The target was an acyl carrier protein from Nocardiopsaceae, or possibly one domain of it.

Target sequence: MSQSTADQIDDVRNWILARNPERESLDNSEDLVENRLVDSLSFVEFIFTIEQASGKEIPMDDLNLDDLRTLGSIEKAYFTDSRRS

Starting nanobody, numbered sequentially along the chain: QVQLQESGGGLVQAGGSLRLSCAASGIDLSADYVAWYRQTPGKQRERIAIIFLDGAAYYVDSVKGRFTISRDDAKNTMYLQMNSLIPEDTAVYYCNLARFEDLKIHQFWGRGTQVTVSS

The structures and binding effects described here were computed, not measured, and are at best plausible estimates.

The first design combined Leu53Ala in CDR2 with Phe100Ser, Leu103Asp and Ile105Leu in CDR3. In the starting binder, Leu53 only grazed the target's Leu41, but Phe100 rested on its Ser40 and Phe43, Leu103 on its Leu65, and Ile105 on its Phe43, Met60 and Leu63. The four replacements were predicted to disfavor complex formation, and the starting binder remained the incumbent. The variant could not be placed on the target with confidence. Trading two greasy CDR3 side chains for polar ones probably deprived a nonpolar patch of its cover, although no single replacement could be blamed.

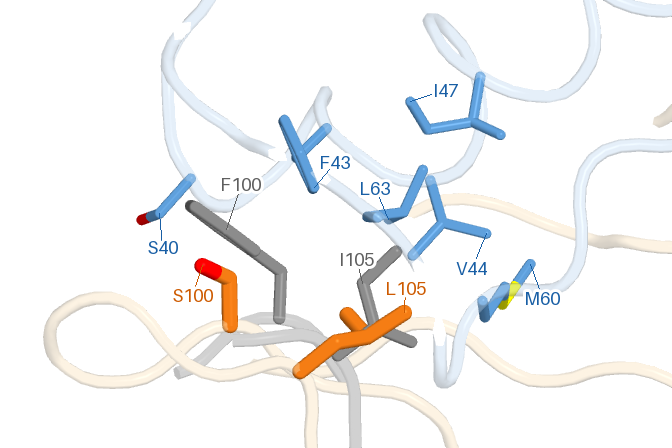
Ile105Leu and Phe100Ser near the target's Ser40, Phe43, Met60 and Leu63, with old side chains in gray, new ones in orange and target residues in blue. Each close-up shows one of several predicted models, with close polar atoms joined by dashes; the text goes by what most predictions agree on, which may be fewer bonds.

The second design carried Tyr33Asp in CDR1, with Ala57Ile and Tyr58His in CDR2. Tyr33 had lain against the target's Val44 and Tyr58 against its Phe48, while Ala57 had no lasting contact. Predicted binding improved, and this design became the incumbent. Asp33 and His58 kept the same partners, Ile57 made no consistent contact, and the binder shifted on the target. Smaller side chains at 33 and 58 may have allowed it to settle better, but the three effects could not be separated.

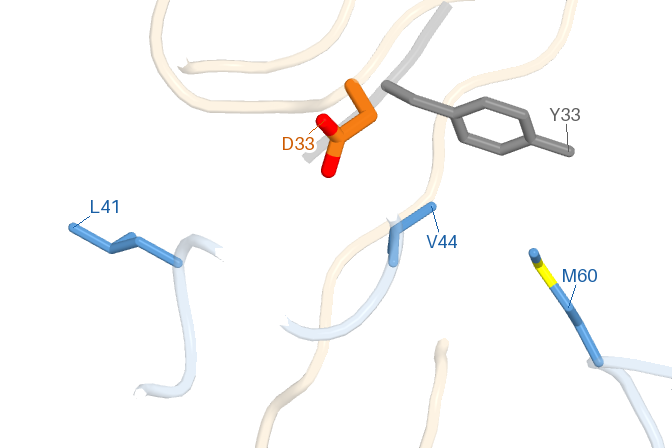
Tyr33Asp beside the target's Leu41, Val44 and Met60.

The third design introduced Leu53Tyr and Asp54Glu in CDR2. In the incumbent, Leu53 leaned on the target's Leu41, and Asp54 formed a salt bridge with the target's Arg19 while lying near the like charge of its Glu45. With these replacements, binding was expected to be comparable, and the incumbent stayed. Tyr53 still met Leu41, and Glu54 reproduced both the attraction and the repulsion. Lengthening the acid had apparently left the balance of charges much as it was.

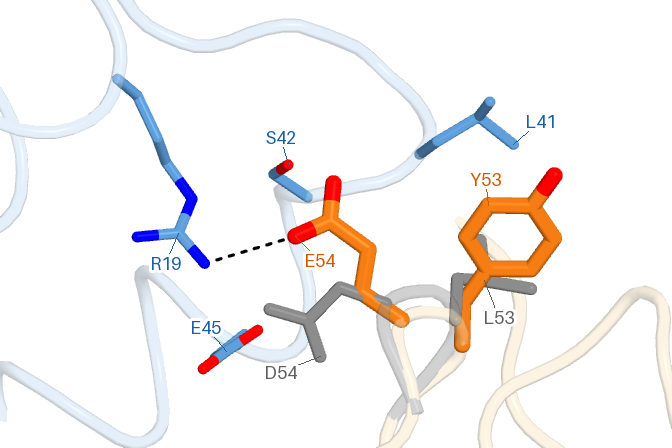
Asp54Glu and Leu53Tyr with the target's Arg19, Leu41 and Glu45.

The fourth design paired Phe52Ile with Asp54Lys. The binder's Phe52, in CDR2, lay against the target's Glu45 and Phe48, and Asp54 sat between its Arg19 and Glu45. With the pair in place, the modelled binder underperformed the incumbent and was set aside. No reliable complex emerged. Isoleucine lacks the broad ring that met Phe48, and lysine would turn the attraction to Arg19 into a repulsion, so either could have contributed.

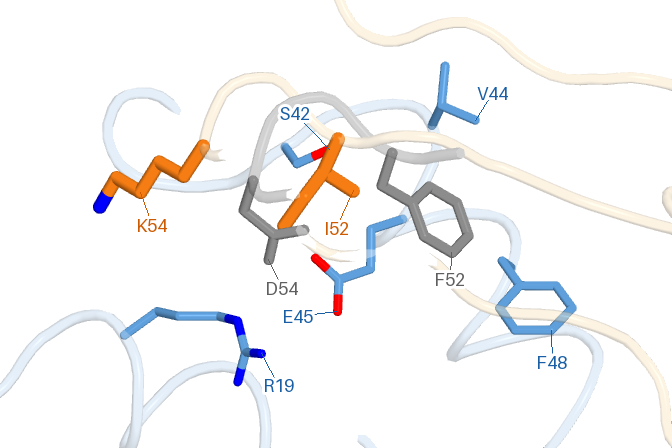
Phe52Ile and Asp54Lys near the target's Arg19, Glu45 and Phe48.

The fifth design combined Asp54Gln with Ile105Tyr, replacing the acid that bridged to the target's Arg19 and the CDR3 side chain lodged among its Phe43, Met60 and Leu63. Together they pushed predicted binding downward, and neither was kept. The binder's position became uncertain. Glutamine could not form the salt bridge, and a long, hydroxyl-tipped ring may have fitted poorly where a compact hydrocarbon had been.

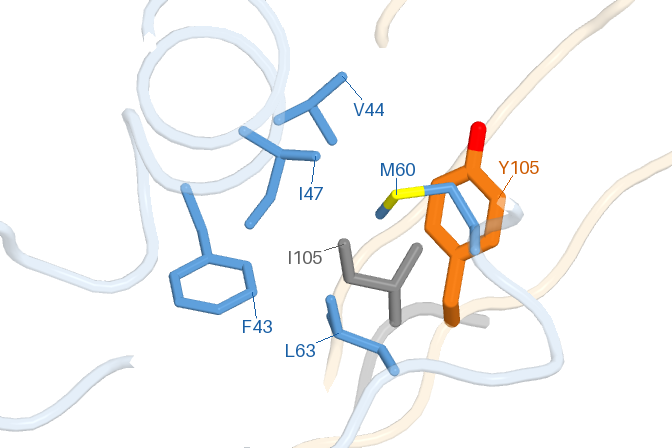
Ile105Tyr among the target's Phe43, Met60 and Leu63.

The sixth design joined Ile105Tyr to Leu53Met, altering the contact with that same nonpolar cluster and the one with the target's Leu41. These replacements were predicted to disfavor complex formation strongly, and the incumbent stood. Again there was no dependable binding geometry. Since methionine is a mild substitute for leucine, and position 53 had already accepted tyrosine, suspicion fell on Tyr105, though it was never tested alone.

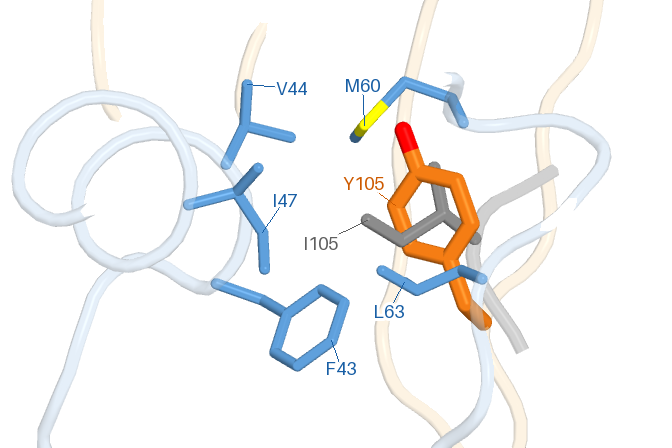
Ile105Tyr with the target's Phe43, Val44, Ile47, Met60 and Leu63.

The seventh design added a hydroxyl to each of two rings, through Phe52Tyr and Phe100Tyr. The binder's Phe52 touched the target's Glu45 and Phe48, and Phe100 now reached its Leu65 as well as Ser40 and Phe43. Computed binding was greatly weakened relative to the incumbent, which was retained. The variant found no convincing seat on the target. A hydroxyl needs both room and a hydrogen-bond partner when buried, and one or both sites may have lacked them.

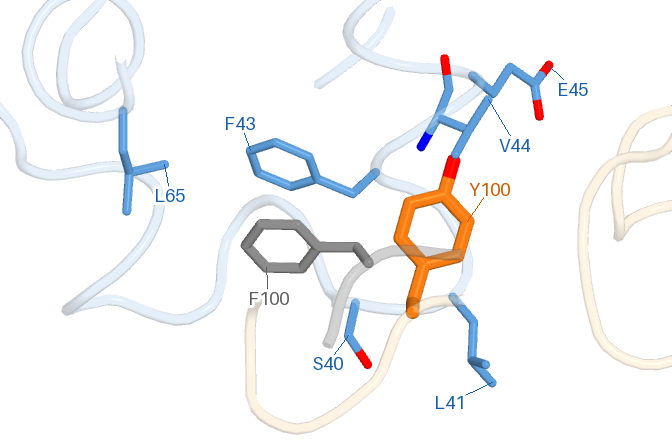
Phe100Tyr, with the variant superimposed on the earlier design's position, near the target's Ser40, Phe43 and Leu65.

The eighth design combined Phe52Tyr with His58Tyr, changing two CDR2 residues that both lay against the target's Phe48. With these made, binding was predicted to be far poorer, and both were discarded. The complex could not be modelled with confidence. Tyr58 had been compatible with the starting complex, which pointed toward Tyr52, although the binder had since shifted and might no longer have accommodated the larger ring at 58.

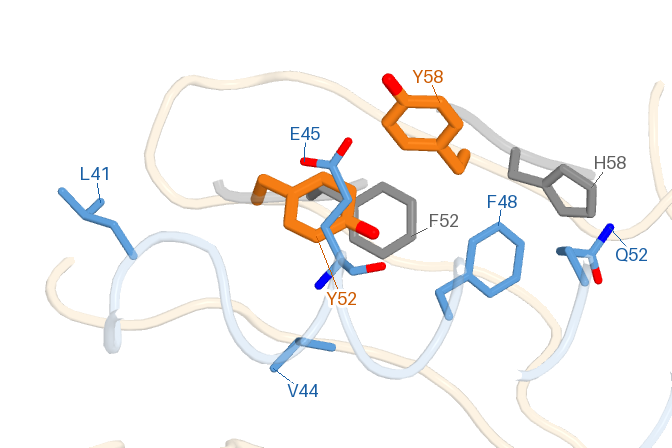
Phe52Tyr and His58Tyr around the target's Val44, Glu45, Phe48 and Gln52.

The ninth design carried Asp54Ser and Leu103Ser. The binder's Asp54 still lay between the target's Arg19 and Glu45, and Leu103 rested on its Leu65. With both serines in place, the binder was predicted to outbind the incumbent, and it took over that role. Ser54 lightly touched Glu45, while Ser103 only brushed the target's Val33 and Leu65. Relief from the neighboring negative charge may have outweighed the lost salt bridge, though Ser103 could also have contributed. Evidently neither the bridge nor a large side chain at 103 was indispensable.

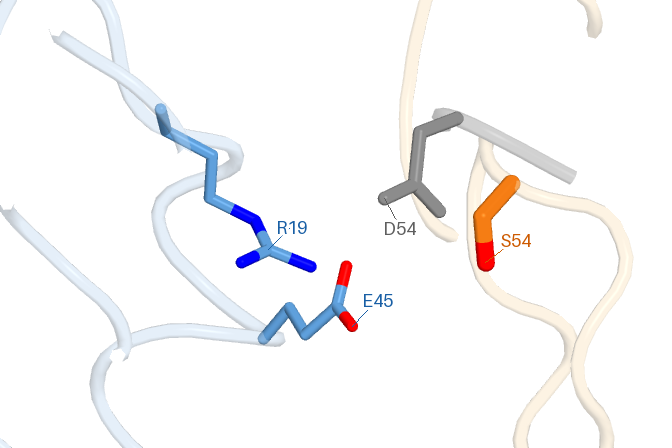
Asp54Ser beside the target's Arg19 and Glu45.

The tenth design made the single replacement Phe52Thr, removing the ring that lay against the target's Glu45 and Phe48. This drove predicted binding down, so phenylalanine stayed. Thr52 reached Glu45 but no longer Phe48. The binder's Ile50 picked up contact with Phe48, while its framework Glu46 came near the like charge of the target's Glu57. The small side chain probably could not replace the aromatic packing, and the new repulsion may have added to the cost.

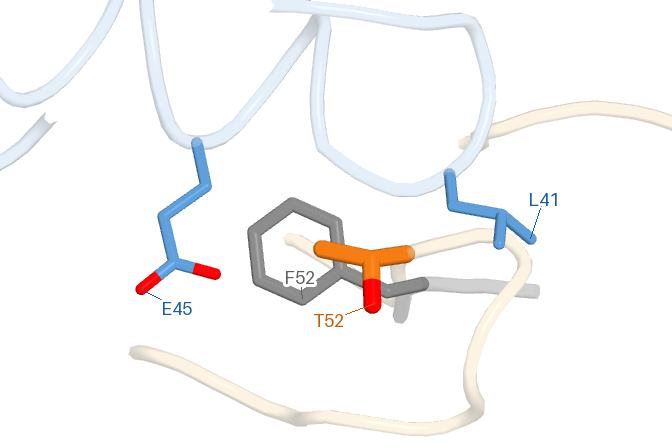
Phe52Thr near the target's Leu41 and Glu45, with the old binder superimposed on the new position.

The eleventh design changed only Ala98Leu, in CDR3, where alanine just skimmed the target's Phe43, Val44 and Met60. The replacement was predicted to favor complex formation and entered the incumbent. Leu98 pressed against Val44. Elsewhere, the binder's Phe52 also gained Val44 and its Ile50 gained Phe48, although Phe100 lost the target's Leu65. The larger hydrocarbon probably filled spare room and tightened the fit along the target's helix.

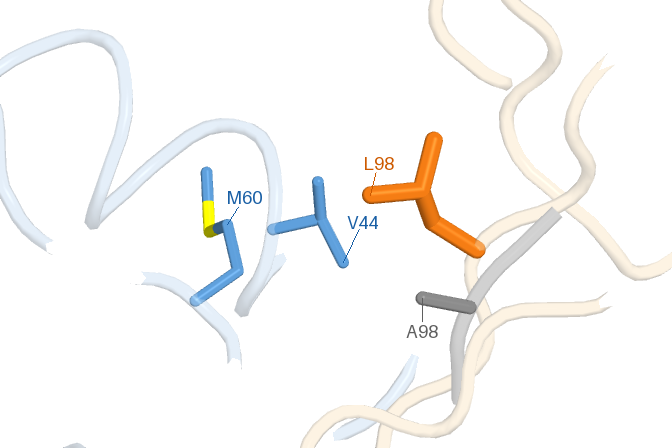
Ala98Leu next to the target's Val44 and Met60, with the old binder superimposed on the new position.

The twelfth design combined Phe52Tyr, Ser54Arg and Ile105Leu. In the incumbent, Phe52 covered the target's Val44, Glu45 and Phe48, Ser54 now hydrogen-bonded to its Glu45, and Ile105 touched its Val44, Met60 and Leu63. Predicted binding was much weaker, and the incumbent was kept. Tyr52 retained its partners, but Leu105 held only Met60, and the binder's His58 lost Phe48. Arg54 gave up the bond to Glu45 for a salt bridge with the target's Asp39 and a hydrogen bond to its Ser42, yet lay against the like-charged Arg19. The new polar contacts apparently could not offset the repulsion and lost packing. Tyr52 also remained suspect, since every design containing it had fared much worse.

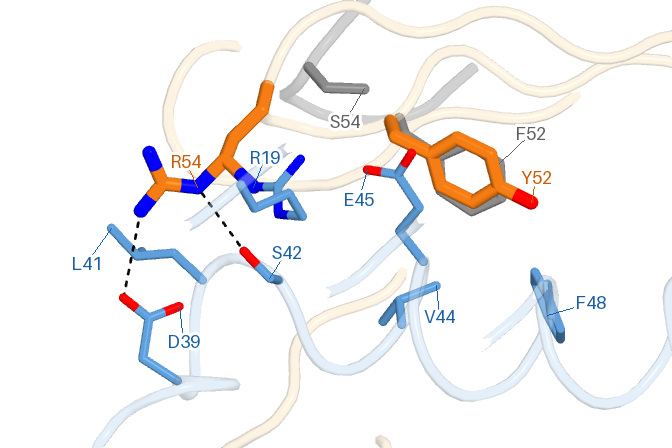
Phe52Tyr and Ser54Arg with the target's Arg19, Asp39, Ser42, Glu45 and Phe48.

The thirteenth design introduced Phe52Ile, His58Ile and Ile105Leu. Phe52 and Ile105 had the contacts just described, while His58 lay against the target's Phe48 and Gln52 and hydrogen-bonded to the latter. With all three made, binding was expected to be far poorer, and none was adopted. No trustworthy arrangement was found. Losing two rings beside Phe48 and a hydrogen bond, while moving the branch point at 105, probably disturbed both sides of the interface.

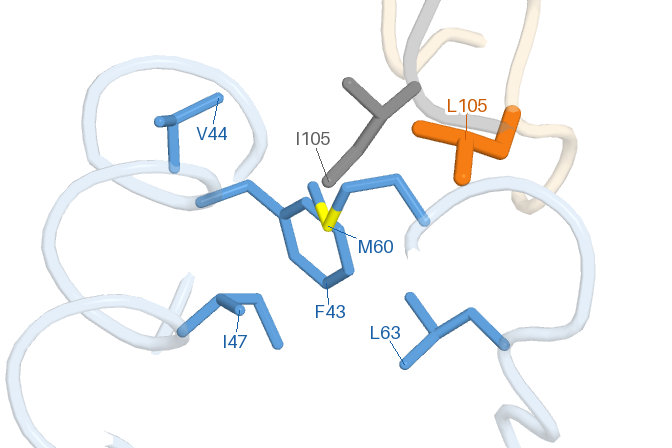
Ile105Leu near the target's Val44, Met60 and Leu63.

The fourteenth design carried Asp33Arg, Leu53Val and Leu98Asn. The binder's Asp33 and Leu98 both met the target's Val44, and Leu53 met its Leu41. So altered, the binder fell short of the incumbent in the prediction and was dropped. Arg33 and Asn98 still touched Val44, but Ile105 no longer did, and Val53 scarcely reached Leu41. A polar amide beside valine and a shorter side chain at 53 plausibly loosened the packing, while the share of the charge reversal remained unknown.

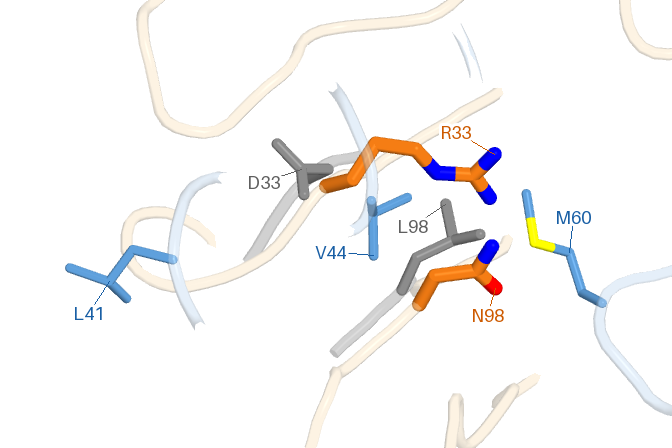
Leu98Asn and Asp33Arg by the target's Leu41, Val44 and Met60.

The fifteenth design tested Asp33Ser alone, at the CDR1 position adjoining the target's Val44. It moved predicted binding downward, and aspartate was retained. Ser33 still touched Val44, so the contacts did not explain the loss.

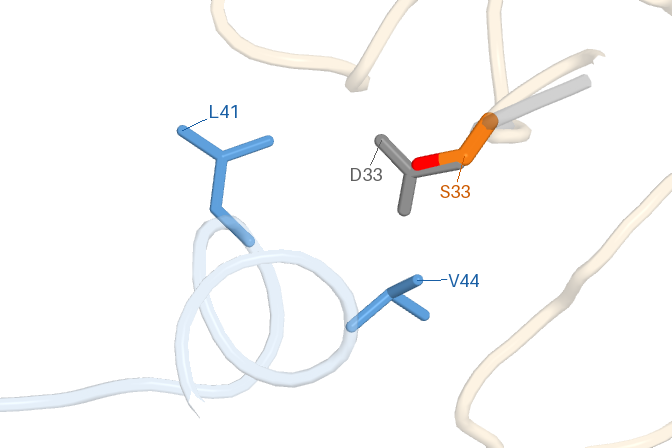
Asp33Ser beside the target's Leu41 and Val44.

The sixteenth design combined Ala31Val and Asp32Phe in CDR1, Ala56Ser in CDR2 and Glu101Ala in CDR3. Ala56 had grazed the target's Glu45, and the other three had no persistent contact. The set was predicted to favor complex formation and became the incumbent. Ser56 hydrogen-bonded to Glu45, and the binder's Phe100 regained the target's Leu65, while the other new residues still made no regular contact. The hydrogen bond offered the simplest explanation, but removing two acids opposite an acidic target, or reshaping the loops, might also have helped.

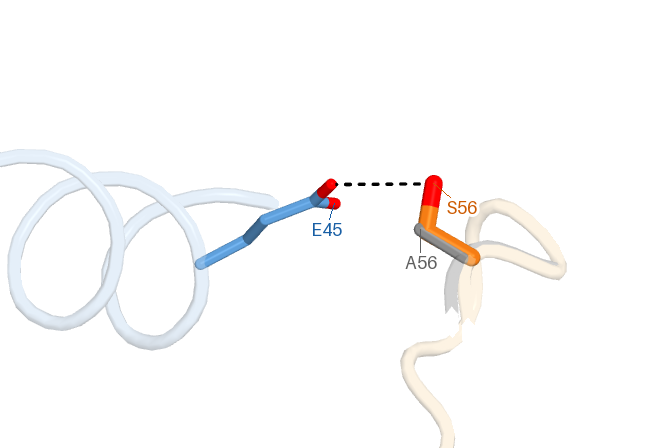
Ala56Ser with the target's Glu45.

This design was the best overall, with a confidently modelled interface and far better predicted binding than the starting nanobody. It carried Ala31Val, Asp32Phe, Tyr33Asp, Asp54Ser, Ala56Ser, Ala57Ile, Tyr58His, Ala98Leu, Glu101Ala and Leu103Ser.

Final sequence: QVQLQESGGGLVQAGGSLRLSCAASGIDLSVFDVAWYRQTPGKQRERIAIIFLSGSIHYVDSVKGRFTISRDDAKNTMYLQMNSLIPEDTAVYYCNLLRFADSKIHQFWGRGTQVTVSS

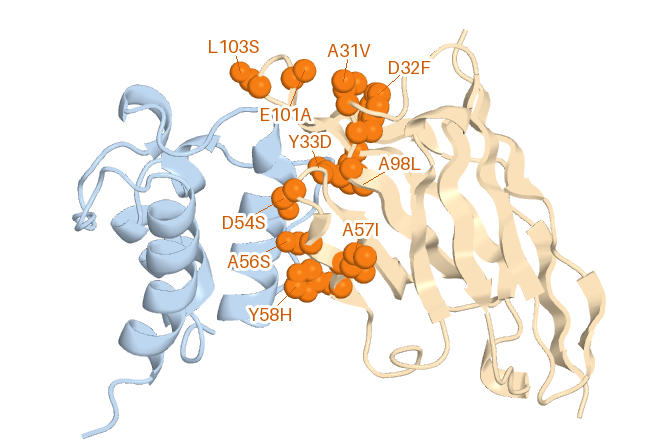
The whole final complex, with the target in pale blue, the binder in pale orange and side chains that differ from the start as orange spheres.

Taken together, the predictions favored close nonpolar packing on the target's helix from Leu41 to Phe48 and on its nearby Met60, Leu63 and Leu65. On the binder, this meant phenylalanine at 52 across Val44, Glu45 and Phe48, leucine at 98 against Val44, phenylalanine at 100 over Ser40, Phe43 and Leu65, and isoleucine at 105 against Val44, Met60 and Leu63. The binder's Ile50 and His58 added cover for Phe48, and its Leu53 met Leu41. Among the polar contacts, the best design offered small neutral hydrogen-bond donors at 54 and 56 to the target's Glu45, and kept the framework Arg47, never varied, in a salt bridge with the target's Glu51. Aspartate was preferred to serine at binder position 33, for reasons that stayed unclear.

The predictions argued against shrinking the binder's Phe52 and, with less certainty because these replacements came in groups, against tyrosine at 52, 100 or 105, leucine at 105, polar residues at 98 or 100, and a positive charge at 54 beside the target's Arg19.